# Side-chain changes in a minibinder against a Pseudomonas HPt domain

The binder covered a largely helical surface of an HPt domain-containing protein from Pseudomonas, where leucine, valine and methionine side chains lay among polar and often acidic residues. The 80-residue minibinder met this surface with its second and third helices.

Target sequence: MSNNPVDYNVLSTLREVMETEYPLLVEVFMDDSVTRINEMVQLLDNPSFSTSSAASLENLGLMAHSFKGSTGNMGATHLSELCLQLEEQGRGIVATDEARIRLLVSQIEAEFTAVRDIFERELQLCHAGH

Starting binder sequence: MSLRERLQRRVAERRRRNPGVDDPHFREQKAILLGALFSAVESVLERTDDEAEIRRRADRYFASFDRGIERLLAIVKARQ

Here is the predicted structure of the unmutated complex.
């Protein structure tokens, strides 16, 4: 489990360059991430989800690919790596395993909680005027 | 072309820009800024249908990105 859920170099670059727009960027990322994770969970909770369904796997792979990009852009490196592993499952790059898929989504949820804690502290510092 | 498509094209244009700097640090930092810009643009499109508001906020994001690139270029030049 990562002791540093967000890459400091990425975070410091975003702060330095985005200046007054940085808090909005962080809020956007967090809200978007909640939506994406809820969509992944809903896909797996749908009774029609099946690893024998090409449509289910394609949908999962697309969700994972998109979230991998978003999380990587914000420095959530381990979360992005989990998304890559989920994408590989959805695209059939590795042997598809429903238990592994469900574990990965659970790990993504847990890792996002750690990432969110970091960014919420960032927002608190921004609002405190520091 | 839709407002979404126009904004996405503006992001893509910035991705393709080549300021003549061949520096791995610049490339890495530009990628971070592009990701942030893309995410910010997508979020404003999701949060409101007010086209004037979308344009105003997006223009600020693009301006912030452009200033960021300018600062990164200055940093790279100062280190050479």
């Amino acid at each position: 489990m990562s002791n540093n859920p967000v890459d400091y170099n990425v975070l410091s670059t975003l702060r330095e360059v985005m200046e007054t727009e940085y808090p909005l960027l962080v809020e956007v990322f967090m809200d978007d991430s909640v939506t994406r994770i809820n969509e992944m969970v809903q896909l797996l909770d749908n009774p029609s989800f099946s690893t024998s369904s090409a449509a289910s796997l394609e949908n999962l792979g697309l969700m994972a690919h998109s979230f991998k990009g978003s999380t990587g852009n914000m420095g959530a490196t381990h979360l992005s790596e989990l998304c890559l592993q989920l994408e590989e499952q959805g695209r059939g790059i590795v042997a598809t395993d429903e238990a592994r898929i469900r574990l990965l989504v659970s790990q993504i949820e847990a890792e996002f909680t750690a990432v969110r804690d970091i960014f919420e502290r960032e927002l608190q510092l921004c609002h405190a005027g520091h | 072309m839709s407002l979404r498509e126009r904004l996405q094209r503006r992001v893509a244009e910035r991705r393709r820009r080549n300021p003549g700097v061949d520096d791995p640090h610049f490339r890495e930092q530009k990628a971070i800024l592009l990701g942030a810009l893309f995410s910010a643009v997508e979020s404003v499109l999701e949060r409101t249908d007010d086209e004037a508001e979308i344009r105003r906020r997006a223009d600020r994001y693009f301006a912030s990105f452009d200033r960021g690139i300018e600062r990164l270029l200055a940093i790279v030049k100062a280190r050479q």

All structures were modeled, so every effect on binding is a prediction and none was measured. Each mutant was built on and compared with the best design so far, called the template. Changes always refer to the binder.

## Helix 2 and the Arg71 contact

The first mutant combined Ala36→Phe and Arg71→Met. Ala36 had rested on target Leu25, while Arg71 had formed a salt bridge with target Glu19 and a hydrogen bond to the Val17 backbone. The pair was predicted to be detrimental to binding and was dropped. No reliable complex emerged. The ring may have been too bulky, or methionine's inability to replace the polar bonds may have mattered, but these effects could not be separated.

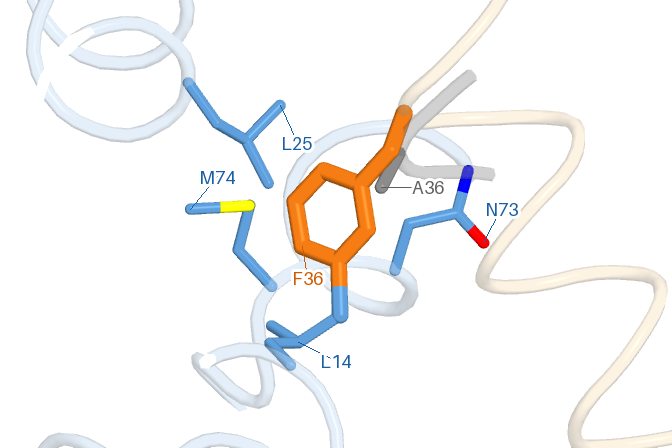
Ala36→Phe near target Leu14, Leu25, Asn73 and Met74, with the old side chain in gray, the new one in orange and target residues in blue. Throughout, dashed lines are the polar contacts of just the one model drawn; the description keeps to bonds found in a majority of the models.

Ala40→Met lengthened a side chain that only grazed target Val28. Relative to the template, predicted binding was essentially unchanged, and the change was not kept. Methionine reached target Leu25 and Val28, and new polar contacts appeared elsewhere, but binder Arg47 lost its salt bridge to target Asp31. The gains and the loss may have offset each other.

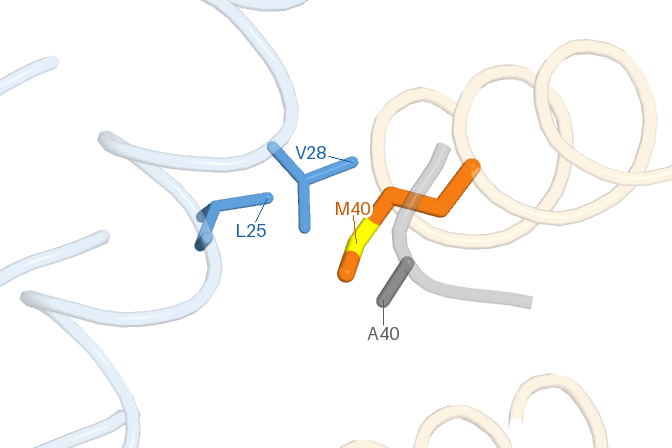
Ala40→Met beside target Leu25 and Val28.

Arg47→Glu reversed the charge of the residue that paired with target Asp31. The complex was predicted to form less readily, and the template stood. The mutant could not be placed on the target with confidence. A carboxylate facing this acidic stretch would plausibly turn attraction into repulsion.

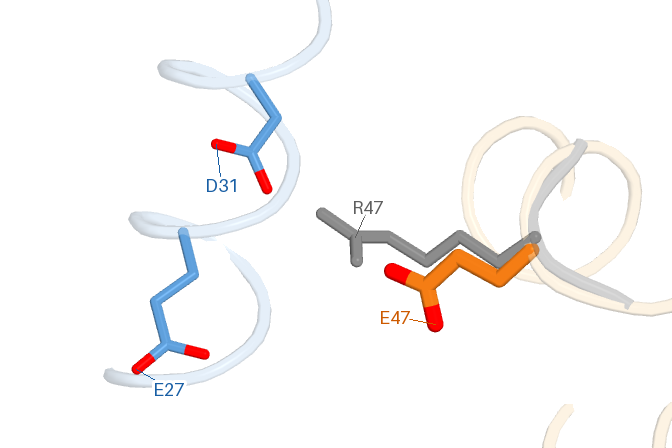
Arg47→Glu, overlaid on the template's pose, near target Glu27 and Asp31.

## The face of helix 3

Tyr61→His replaced a ring that lay against target Leu24. The change was neutral for predicted binding and was not retained. Histidine made no persistent contact with the target, suggesting that the tyrosine contact contributed little in this template.

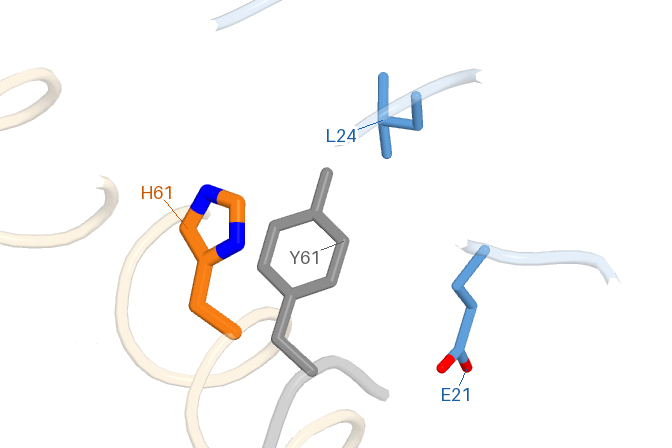
Tyr61→His near target Glu21 and Leu24.

Phe65→Ile altered a residue with no stable target contact. Predicted binding improved, and this mutant became the template. Isoleucine packed against target Met18, and the smaller, branched side chain may have let the helices settle differently. Binder Ser39 gained a hydrogen bond to target Asn73 and binder Glu46 a salt bridge to target Arg36, while several contacts disappeared, including the salt bridge from binder Arg60 to target Glu21.

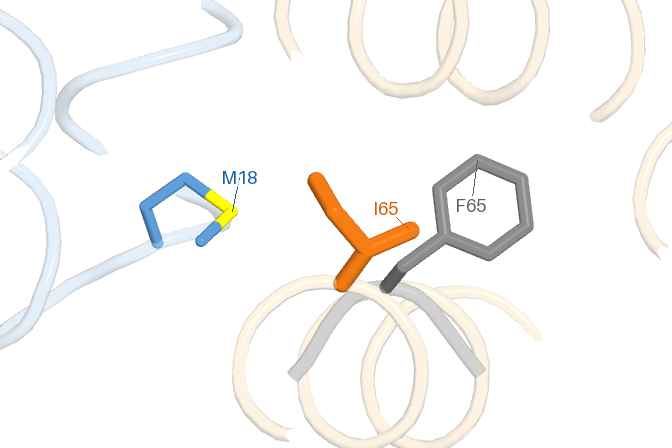
Phe65→Ile beside target Met18.

## The flanks of the binding surface

Ile32→Arg put a charge where isoleucine had packed against target Val10, Thr13 and Leu14. The complex was expected to form about as readily as before, so isoleucine stayed. Arginine touched target Val10 and Asn73 and hydrogen-bonded to the Gly72 backbone. This may have compensated for the lost packing and for the loss of the polar contacts made by binder Ser39 and Glu46.

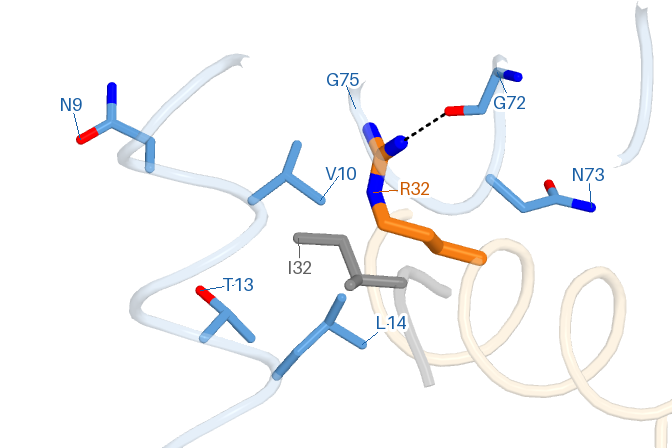
Ile32→Arg among target Val10, Thr13, Leu14, Gly72 and Asn73.

Arg47→His and Ser64→Ala were made together. In this template, Arg47 lay on target Thr35 and formed a salt bridge with target Glu39, and Ser64 touched target Glu21. In the model the pair was beneficial for binding, and both changes were carried forward. His47 packed against target Asp32 and Thr35, while Ala64 kept the Glu21 contact. Histidine may have fitted more compactly, and alanine generally stabilizes helices better than serine, but neither change could be credited alone.

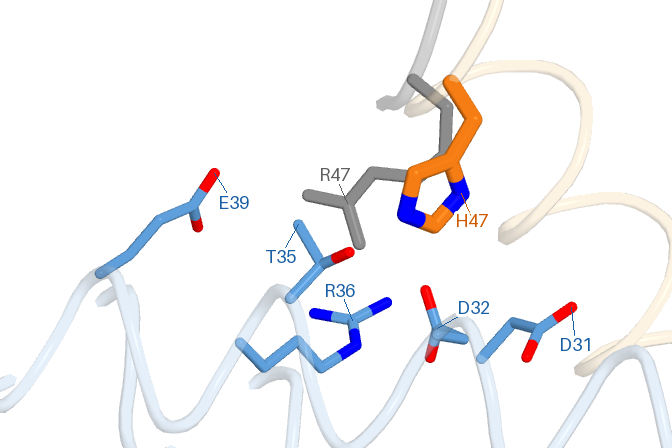
Arg47→His near target Asp32, Thr35 and Glu39.

Ile32→Leu moved the branch point of a side chain that now contacted target Asn9, Val10, Thr13 and Leu14. Predicted binding deteriorated sharply, and the mutant was discarded. Leucine retained only Val10, binder Glu28 lost its hydrogen bond to target Asn9, and binder Glu46 came close to the like-charged target Asp32. Hydrophobicity alone was evidently insufficient: leucine lost packing without supplying a hydrogen bond as arginine had.

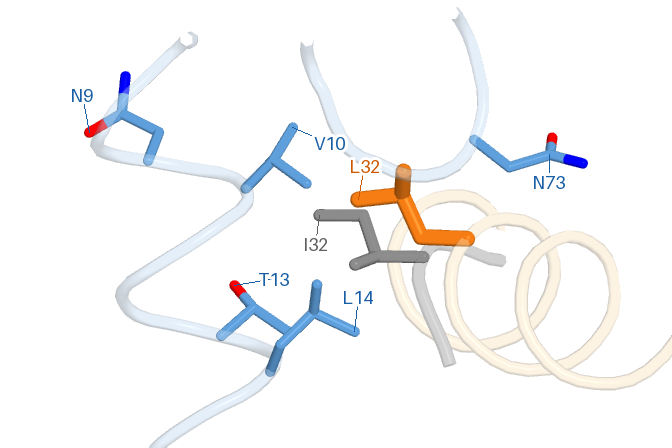
Ile32→Leu near target Asn9, Val10, Thr13 and Leu14.

Another mutant paired Ile32→His, at that same patch, with Arg67→Tyr, which removed a salt bridge to target Glu21. Its complex was predicted to form less readily, and neither change was kept. The binder shifted, leaving His32 only brushing target Gly72 and Asn73, while Tyr67 lay on target Glu21 and hydrogen-bonded to Glu19. Lost packing at position 32, the missing charge at 67, or both could have been responsible.

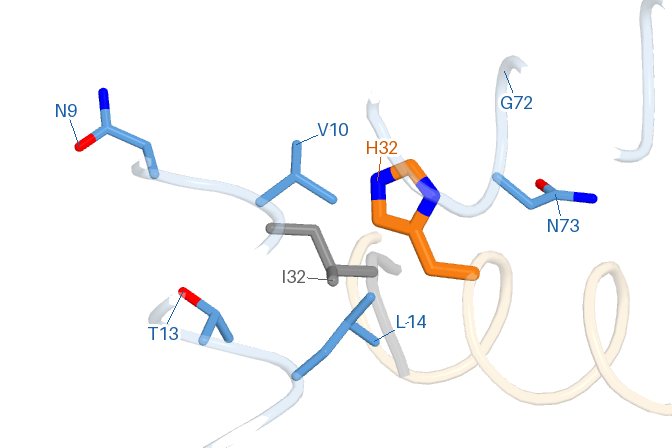
Ile32→His near target Val10, Thr13, Leu14, Gly72 and Asn73.

## The hydrophobic center and its borders

Ala36→Ile enlarged a residue that by then touched target Leu14. The change was predicted to benefit binding and entered the template. Isoleucine contacted target Leu14, Leu25, Asn73 and Met74, probably filling a mostly nonpolar hollow that alanine had left open. Binder Ile32 meanwhile exchanged target Val10 and Thr13 for Asn73. The earlier phenylalanine may have been too large for this hollow, although it was never tested alone.

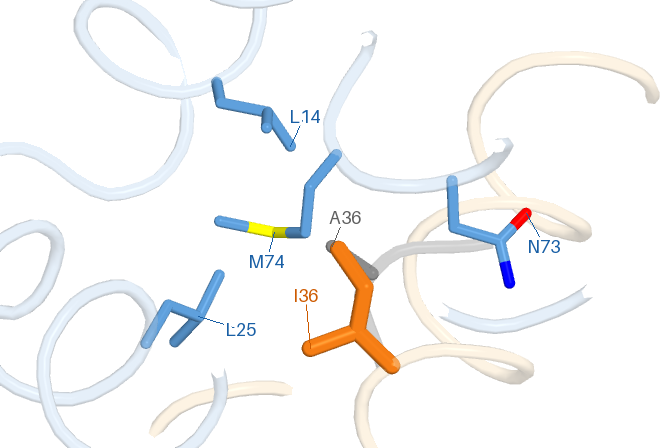
Ala36→Ile among target Leu14, Leu25, Asn73 and Met74.

His47→Tyr replaced a residue that packed against and hydrogen-bonded to target Thr35. Compared with the template, predicted binding fell steeply, so histidine remained. No dependable pose was obtained. The longer, rigid tyrosine may not have fitted where histidine and the flexible arginine had, but there were no contacts from which to confirm this.

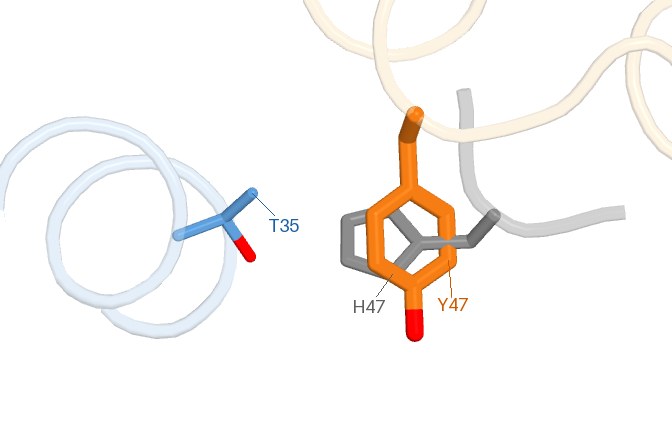
His47→Tyr beside target Thr35.

Arg67→Pro changed the helix 3 residue that formed a salt bridge with target Glu21. The modeled complex formed far less readily, and the change was rejected. Proline still touched Glu21, but the binder moved and its Ile36 lost contact with target Leu14. Like tyrosine before it, proline could not pair with the carboxylate, and it probably also distorted the helix because it lacks a backbone amide hydrogen.

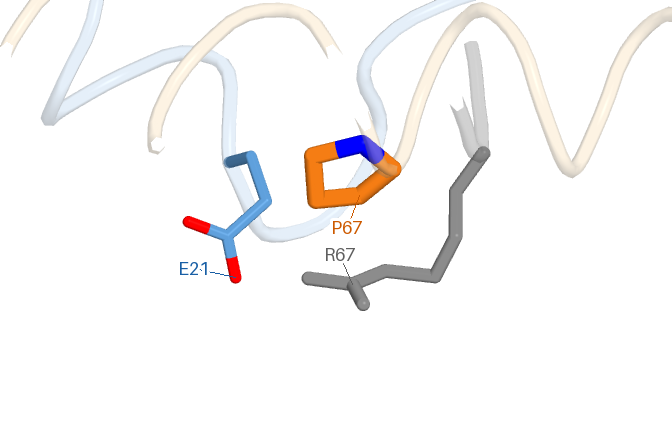
Arg67→Pro beside target Glu21.

## The Asp32–Arg36 stretch of the target and the periphery

Ser43→Phe enlarged a small polar residue that touched target Asp32. For predicted binding, the change was strongly beneficial, and it was adopted. The ring packed against target Asp32, Thr35 and Arg36, probably covering the nonpolar portions of these polar side chains. In addition, the backbone of binder Gly35 hydrogen-bonded to target Asn73, binder Ser39 met target Ser70, and binder His47 hydrogen-bonded to target Glu39. Binder Glu46 no longer lay near that like-charged glutamate.

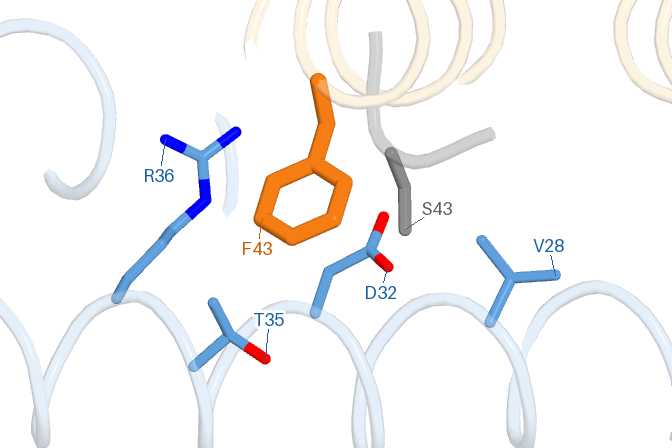
Ser43→Phe near target Asp32, Thr35 and Arg36.

Phe43→Glu exchanged the ring lying across target Asp32, Thr35 and Arg36 for a carboxylate. Predicted binding deteriorated greatly, and phenylalanine was retained. Glutamate lay against target Val28, Asp31 and Asp32, close enough to the last for likely repulsion. The supporting contacts that had arrived with phenylalanine were lost.

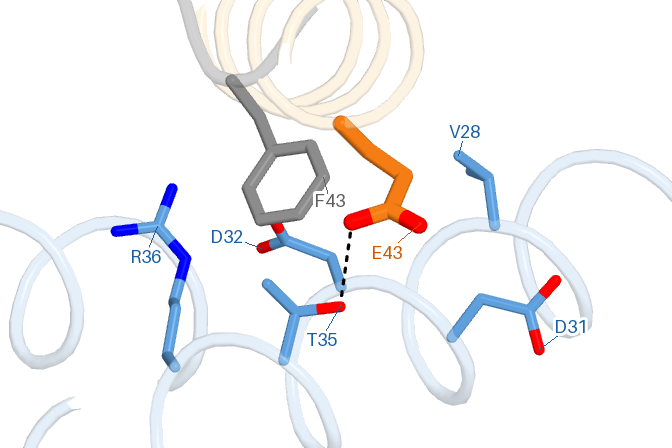
Phe43→Glu near target Val28, Asp31, Asp32, Thr35 and Arg36.

Arg79→Lys shortened a basic residue that formed a salt bridge with target Glu16. The complex was predicted to form about as readily, and the template was left as it was. Lysine held no lasting target contact, which suggested that this peripheral ion pair added little.

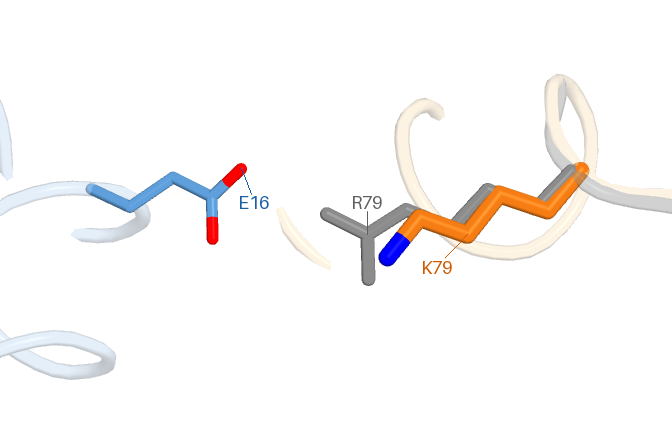
Arg79→Lys near target Glu16.

Phe43→Lys placed a positive charge at the position that covered target Asp32, Thr35 and Arg36. The change was highly detrimental to predicted binding and was not kept. The model gave no trustworthy arrangement of the complex. Since both charges fared poorly and serine also ranked well below phenylalanine, the site probably favored a broad nonpolar surface over charge pairing.

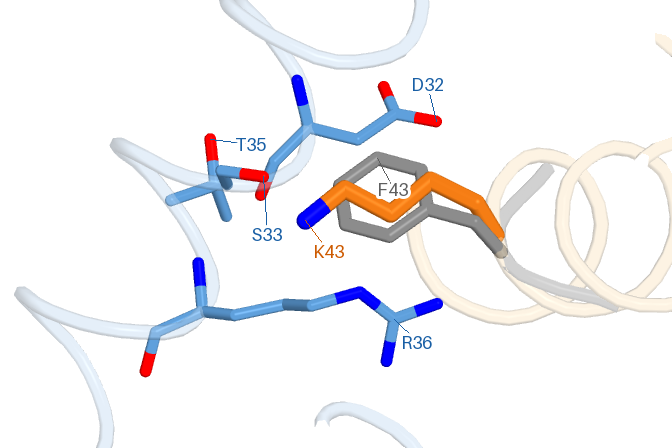
Phe43→Lys, overlaid on the template's pose, near target Asp32, Ser33, Thr35 and Arg36.

Arg27→Lys and Lys77→Leu together altered residues that had no consistent contact with the target. Predicted binding stayed at about the template's level, and neither was carried forward. The new side chains also made no steady contact, as expected for positions outside the interface.

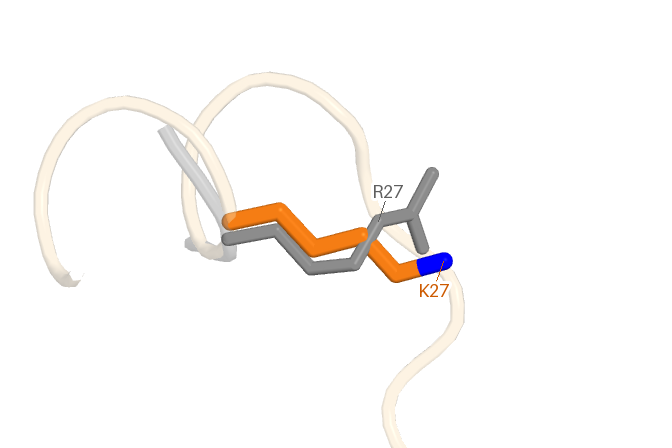
Arg27→Lys, with no target residue close enough to be drawn.

## The complete interface

The best design carried Ala36→Ile, Ser43→Phe, Arg47→His, Ser64→Ala and Phe65→Ile. It was predicted to bind far better than the starting binder, and its interface was modeled with confidence.

Final binder sequence: MSLRERLQRRVAERRRRNPGVDDPHFREQKAILLGILFSAVEFVLEHTDDEAEIRRRADRYFAAIDRGIERLLAIVKARQ

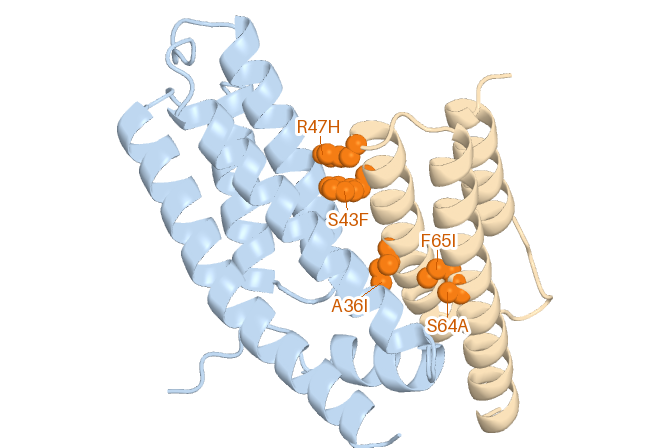
The final complex, with the target in pale blue, the binder in pale orange and side chains that differ from the start as orange spheres.

The predictions favored branched aliphatic side chains at the center, with binder Ile36 against target Leu14, Leu25, Asn73 and Met74, and binder Ile65 against target Met18 and Leu25. The largest single gain came from phenylalanine at binder position 43, spanning target Asp32, Thr35 and Arg36. Beside it, histidine at 47 offered a compact hydrogen-bonding partner for target Glu39, although its benefit was seen only together with Ala64.

On helix 3, the models supported keeping binder Arg67 and Arg71, which both paired with target Glu21 in the final complex, with Arg71 also bonding to the backbone of target Val17 and Met18. The evidence for each was indirect, because their replacements involved a second change or a proline. Binder position 32 accepted isoleucine or arginine, and positions 27, 40, 61, 77 and 79 tolerated the changes tried.

The predictions disfavored either charge at binder position 43, glutamate or tyrosine at 47, leucine at 32 and proline at 67. Overall, they favored closely fitted nonpolar side chains, bordered by basic or hydrogen-bonding groups facing the target's acidic residues.